Target, the GCN5 N-acetyltransferase of Salinisphaera hydrothermalis: MPGDQTVSITRVPAAERALIHDLYPTYIEAMSAFVSVPTTADGALRFDPAWQEPHHHPYAIRCGQHLAGFALLRPAAADTGIHDMGQFFVRPEYRRAGVGERAARLCLAAHPGHWQIRVLLNNQPALSFWEHVIAAATGGTYTATQEFDEDLRMQFFRFAC

Starting design, an 88-residue minibinder: MPRTVTIRARIIAGGSSFDVEVEALEAKADRVIERIRALLPDDDLTPNELHRDLMQSLAEDALRVTVTRSPTDDDGPARIVGLSVEED

This is the structural model for those sequences.
Amino acid sequence: MPGDQTVSITRVPAAERALIHDLYPTYIEAMSAFVSVPTTADGALRFDPAWQEPHHHPYAIRCGQHLAGFALLRPAAADTGIHDMGQFFVRPEYRRAGVGERAARLCLAAHPGHWQIRVLLNNQPALSFWEHVIAAATGGTYTATQEFDEDLRMQFFRFAC
Amino acid sequence: MPRTVTIRARIIAGGSSFDVEVEALEAKADRVIERIRALLPDDDLTPNELHRDLMQSLAEDALRVTVTRSPTDDDGPARIVGLSVEED
């Protein structure tokens, strides 16, 4: 039988956004290792543009039937046609066995074209992850730039696939 | 007023070409070049490892680092095949 390790992405409708909002504290805890983040009571509402703005694509990531994380794809800038991975999160329980890589490839495949992915420069695990995914998806063809995004040093990966 | 330079290097490693462009203060230029050259005696680096090492090595001394990777049919050892410095 196909096992319960099949990775899928499913669009989350606005009526079900609590599914993603409920993961916000876990996401913020993971991010706090790399950046100081606000701990406001309304923090999960920062994700609400995913259901309010055009060209946003909120996905649940599942491993079998289990919620493994989310990907909140967005445009890199208004009217450019460039996709941005936005917030991409895999729960700690699922970070082995290639769940993240398979989910990321599904996102890239669902939205062909030009991409931007932004990674905090001090987040070495994420830098390694995205470099691997992007190199595999593009046959080793991409540009990476280190720039400031507001106060944060980030690596911007730019590619087509 | 501080002057900046643009340092450009082309590096071949493991079937990949890396076009590296660094904007840096003029006072840092020799250090940037030194860091680029220090990476390249290591014949064991994969293209992915070279990309990470370039970005990490240059972060402290650069205002901006851009690396463009593309495939190449040059499968020779890791080496710099071009290096230039221009005042901005």

The target site comprised a helical face (Gln124 to Ala135), an exposed strand (Tyr142 to Glu147) and neighbouring residues, including Gln155 and Phe157. The binder's third strand paired with that strand through the backbones of Val65, Val67 and Arg69, while its second helix lay alongside. Residues numbered above 88 belong to the target. All structures and binding changes were computed, not measured. Each design was built on and compared with the best so far, the incumbent.

With isoleucine in place of Val67 and glutamate in place of Arg69, the binder was predicted to bind far more loosely. No reliable pose emerged. Arg69 had formed a salt bridge with target Glu131 and rested against Gly140 and Tyr142. Glutamate would bring like charges together there, although the two substitutions were not separated.

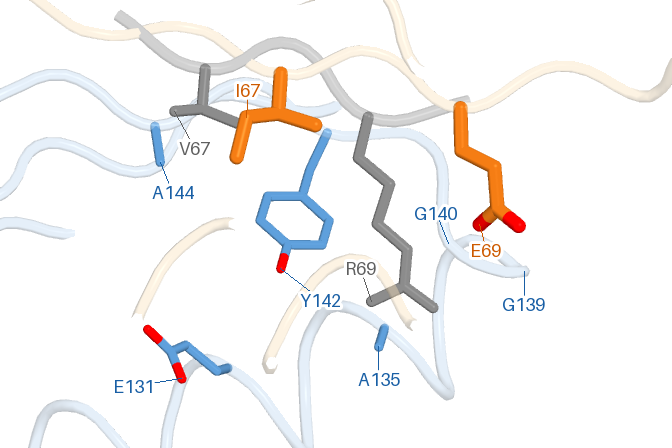
Isoleucine at 67 and glutamate at 69 near target Glu131, Tyr142 and Ala144, with old side chains gray, new ones orange and target residues blue. The close-ups each come from a single predicted structure, whose polar contacts are dashed; some don't hold up in repeat predictions, and the text doesn't count them.

Leucine in place of Pro71, in the third strand, reduced predicted binding. Both residues only grazed the target's Gly139 to Thr141 loop, so the contacts did not explain the loss.

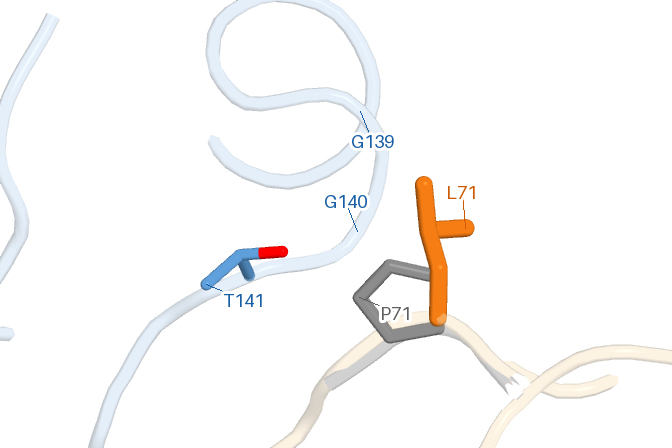
Leucine at 71 beside target Gly139, Gly140 and Thr141.

For the design with tyrosine in place of both Met55 and Arg69, the modelled interface was far worse. The binder could not be placed with confidence. Met55, in the second helix, had nestled against target Ala144, Gln146 and Gln155. A rigid ring might fit poorly there, but the salt bridge from position 69 was also removed.

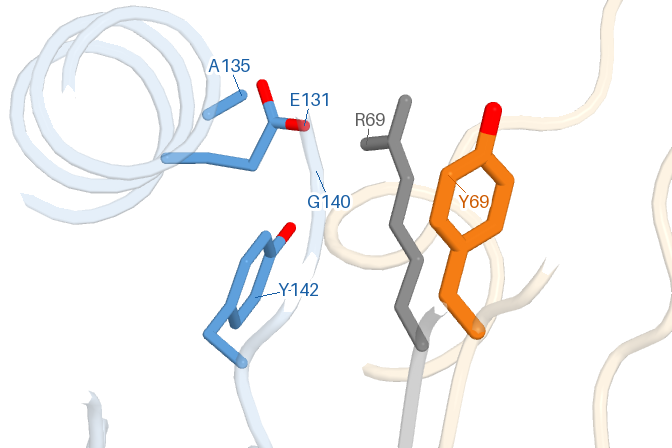
Tyrosine at 69 with target Glu131, Gly140 and Tyr142.

With methionine in place of both Arg64 and Arg69, the binder was expected to bind more loosely. Its pose was again uncertain. These arginines had paired with target Glu147 and Glu131 at opposite ends of the strand contact, and methionine offered a long side chain without the charge.

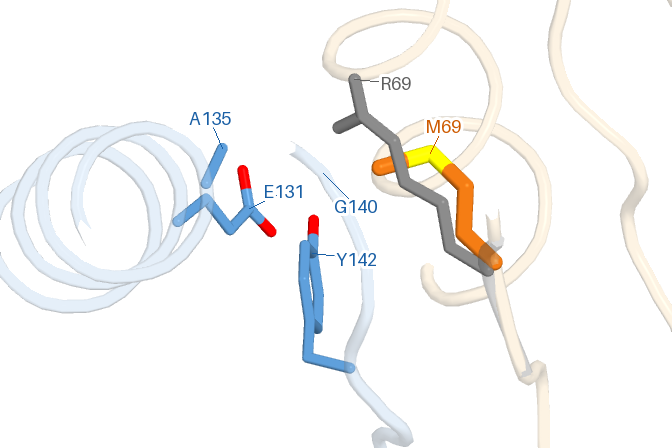
Methionine at 69 with target Glu131, Gly140 and Tyr142.

Lysine in place of Arg69 sharply reduced predicted binding. Even this lone, charge-preserving substitution left no dependable pose. The site therefore appeared to need arginine's reach and flat guanidinium group, which can donate several hydrogen bonds to target Glu131 while the side chain lies against Tyr142.

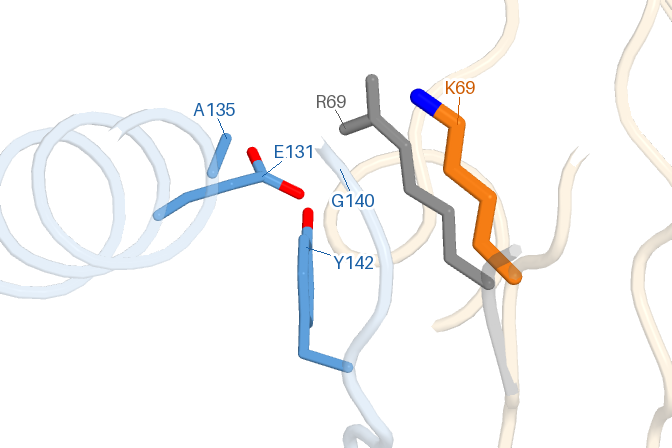
Lysine at 69 with target Glu131, Gly140 and Tyr142.

For isoleucine in place of both Ala59 and Thr68, the computed interface was much worse. No convincing complex formed. Ala59, in the second helix, had lightly touched target Leu121, Gln146 and Arg153, and Thr68 had hydrogen-bonded to Thr143. Crowding at the first position or loss of the hydroxyl at the second could have been responsible.

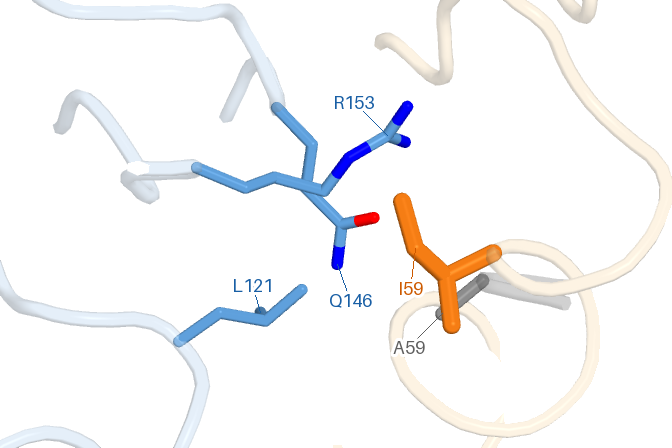
Isoleucine at 59 near target Leu121, Gln146 and Arg153.

With histidine in place of Thr68, the binder was predicted to bind more tightly. Histidine kept a hydrogen bond to target Thr143 and also packed against it, suggesting that a polar ring covered this exposed strand position better than a short side chain. This design became the incumbent.

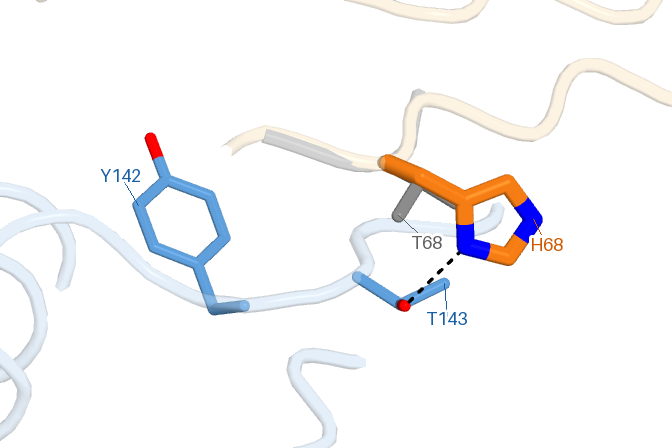
Histidine at 68 with target Tyr142 and Thr143.

Arginine in place of Ser17, with glutamate in place of Asp30, enhanced predicted binding. Neither position, in the second strand and first helix respectively, made a lasting target contact before or after, and the backbone hydrogen bond from Met55 to target Gln146 disappeared. The contacts did not account for the gain. Both substitutions were carried forward.

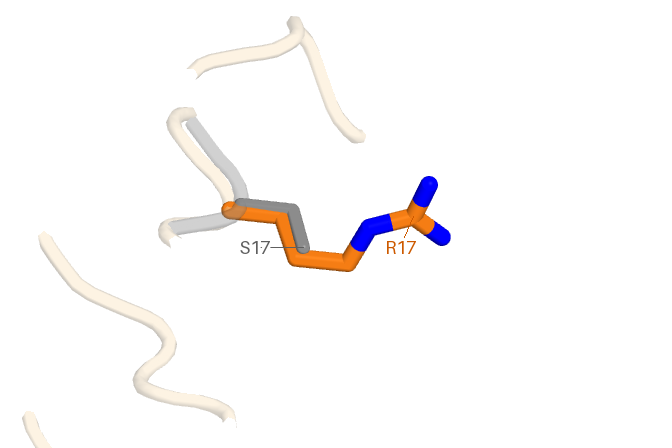
Arginine at 17, with no target residue close enough to draw.

For glutamate in place of Asn48, valine in place of Ala59 and tryptophan in place of Arg64, the modelled interface was far worse. Trp64 lay against target Thr145 and Glu147 but could not make the salt bridge. Glu48, in the second helix, put an acid against target Glu131, and Val59 lost alanine's packing on Phe148. Any of these could have contributed.

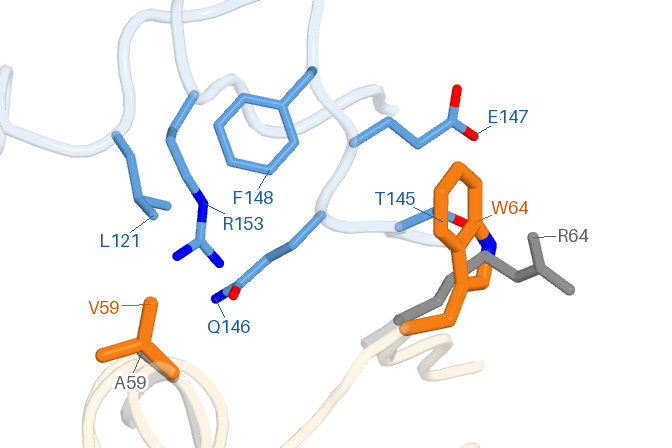
Tryptophan at 64 and valine at 59 near target Thr145, Glu147, Phe148 and Arg153.

With valine in place of Arg52, the binder was expected to bind more tightly. Arginine had only brushed target Gln124, whereas valine packed against Gln124, Leu127 and Ser128. Nearby, His51 exchanged a hydrogen bond to target Glu131 for bonds to Tyr142 and Gln155 and gained packing on Phe157, although Thr66 lost its bond to Thr145. A compact nonpolar residue apparently seated the second helix better, and this design became the incumbent.

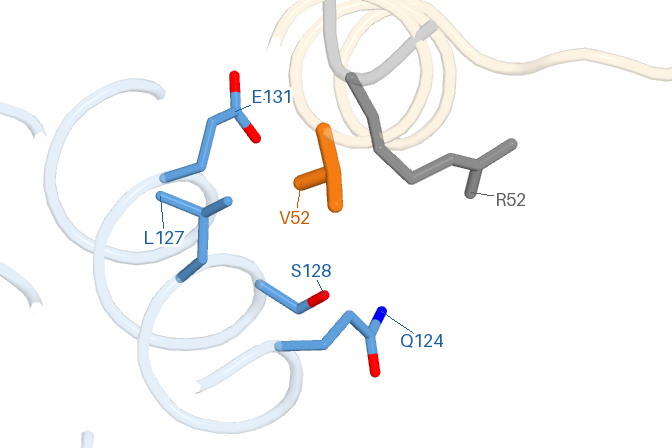
Valine at 52 against target Gln124, Leu127 and Ser128.

Arginine in place of His51, tyrosine in place of Glu60 and glutamine in place of Pro71 greatly reduced predicted binding. Arg51 gained a salt bridge with target Glu131 but lost histidine's hydrogen bonds to Tyr142 and Gln155 and its contact with Phe157. Val52 also left Gln124 and Leu127. Tyr60 lost a faint contact with target Arg153, while Gln71 bonded to the Gly139 backbone. The new polar contacts seemingly did not offset the disturbed helix packing, though no single cause was isolated.

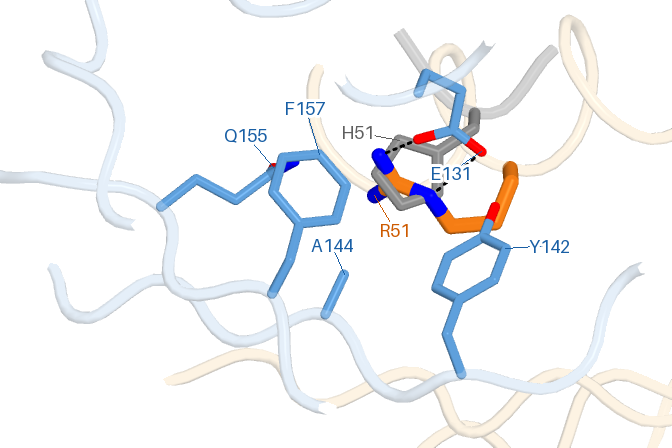
Arginine at 51 among target Glu131, Tyr142, Gln155 and Phe157.

For leucine in place of Phe18, in the second strand, the computed interface was much worse. Phenylalanine had only skimmed target Tyr142, and leucine made no persistent contact. Yet His51 lost its bond to target Gln155 and Val52 its packing on Gln124 and Leu127, while Ala59 and Ala62 gained contact with Phe148. The aromatic ring may have helped to position the binding helix.

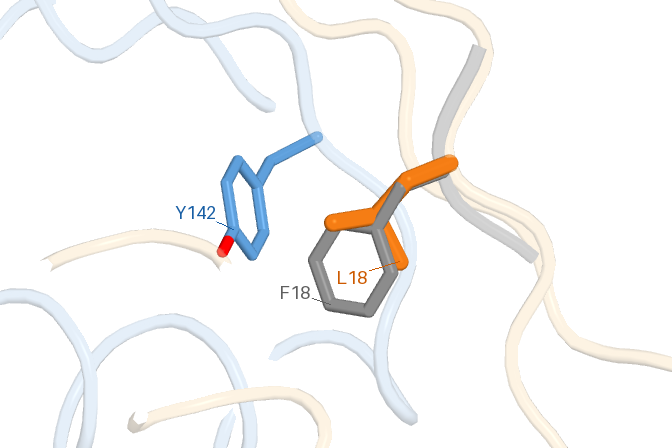
Leucine at 18 near target Tyr142.

With histidine in place of Val52 and glutamate in place of Arg64, the binder was predicted to bind far more loosely. Glu64 turned the salt bridge with target Glu147 into a meeting of like charges, a plausible penalty. His52 hydrogen-bonded to target Gln124 and Glu131, but His51 lost its bond to Gln155 and Gln56 its bond to the Leu121 backbone. The two effects could not be separated.

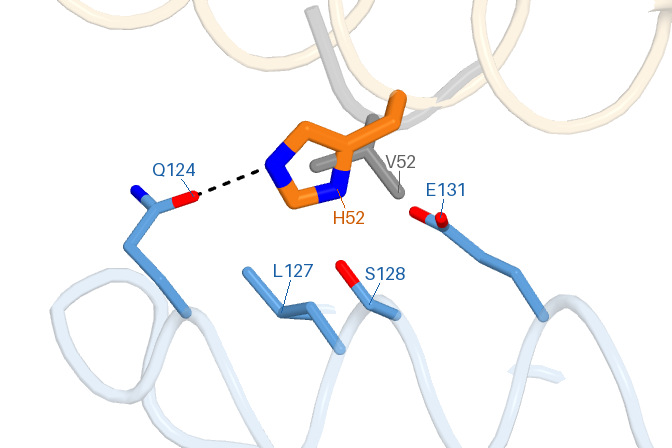
Histidine at 52 with target Gln124, Leu127 and Glu131.

Aspartate in place of Glu30 and threonine in place of His68, both reversions, reduced predicted binding. Position 30 remained out of contact, while Thr68 no longer bonded to or packed against target Thr143. This agreed with the earlier gain from histidine alone.

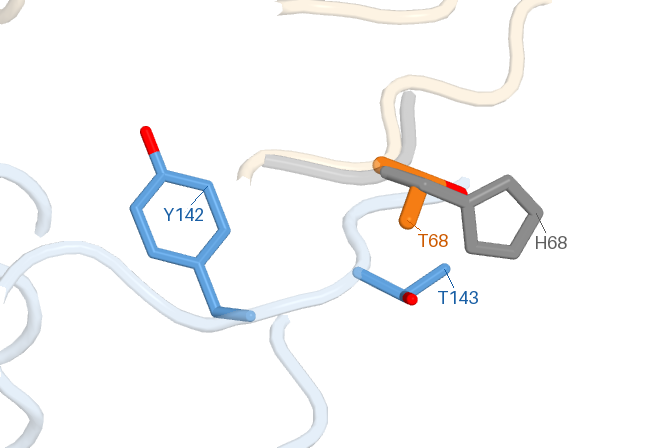
Threonine at 68 with target Tyr142 and Thr143.

For glutamate in place of Asn48, glutamine in place of Val67 and methionine in place of Arg69, the modelled interface was far worse. No trustworthy pose remained. Asn48 and Arg69 had both bonded to target Glu131, which would now face an acid and a nonpolar side chain. The effect of glutamine, at the position paired with target Ala144, could not be distinguished.

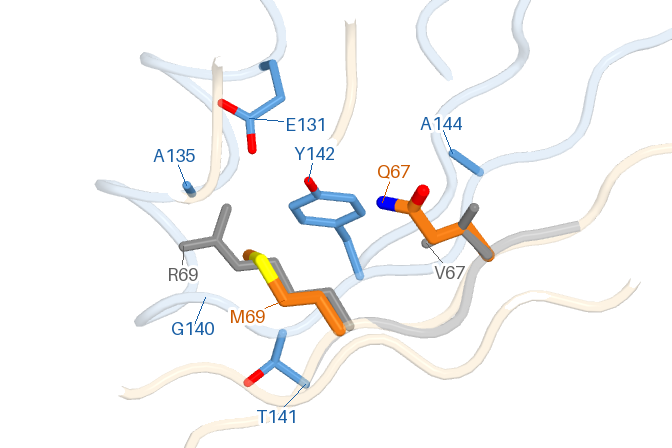
Methionine at 69 and glutamine at 67, laid onto the earlier design's pose, near target Glu131, Tyr142 and Ala144.

With serine in place of Asn48, leucine in place of Val67 and serine in place of Thr72, the binder was expected to bind more tightly. Ser48 kept the hydrogen bond to target Glu131 without asparagine's packing, Leu67 preserved the backbone pairing with Ala144, and loop position 72 still made no steady contact. These contacts did not single out a cause. All three substitutions were retained.

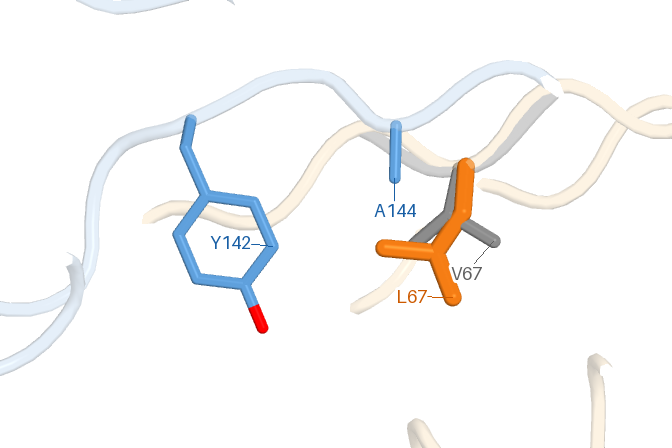
Leucine at 67 with target Tyr142 and Ala144.

That design was the best overall, with a confidently modelled interface and far better predicted binding than the start: MPRTVTIRARIIAGGSRFDVEVEALEAKAERVIERIRALLPDDDLTPSELHVDLMQSLAEDALRVTLHRSPSDDDGPARIVGLSVEED

It differed from the start at Arg17, Glu30, Ser48, Val52, Leu67, His68 and Ser72.

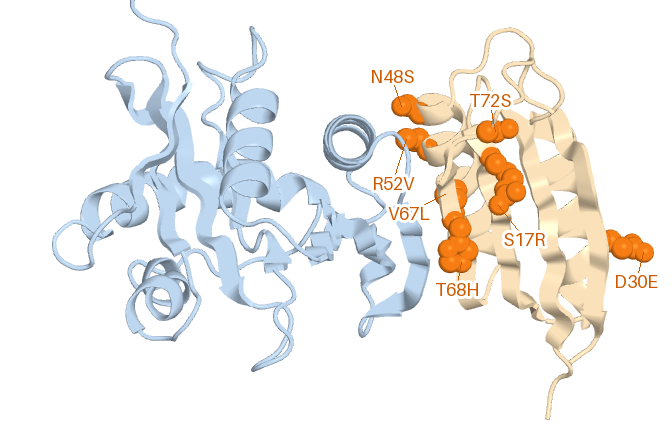
The final complex, with the target pale blue, the binder pale orange and side chains that differ from the start as orange spheres.

The predictions favored a binder strand whose backbone at positions 65, 67 and 69 paired with target Gln146, Ala144 and Tyr142, with an arginine at each end. Arg69, facing target Glu131, tolerated none of the replacements tried, even lysine. Arg64, facing Glu147, also appeared important, although it was only changed alongside other residues. Between them, a polar ring at 68 suited target Thr143.

On the binder helix, the predictions favored a compact nonpolar residue at 52 against target Gln124 and its neighbours, with Phe18 retained in the second strand. The best design also had a small hydrogen-bond donor at 48 for target Glu131, histidine at 51 bridging Tyr142 and Gln155, and flexible methionine at 55 against Ala144 and Gln146, although none of these was tested alone. Designs fared worse in the predictions when they placed acids opposite target Glu131 or Glu147, enlarged Ala59 or replaced Pro71.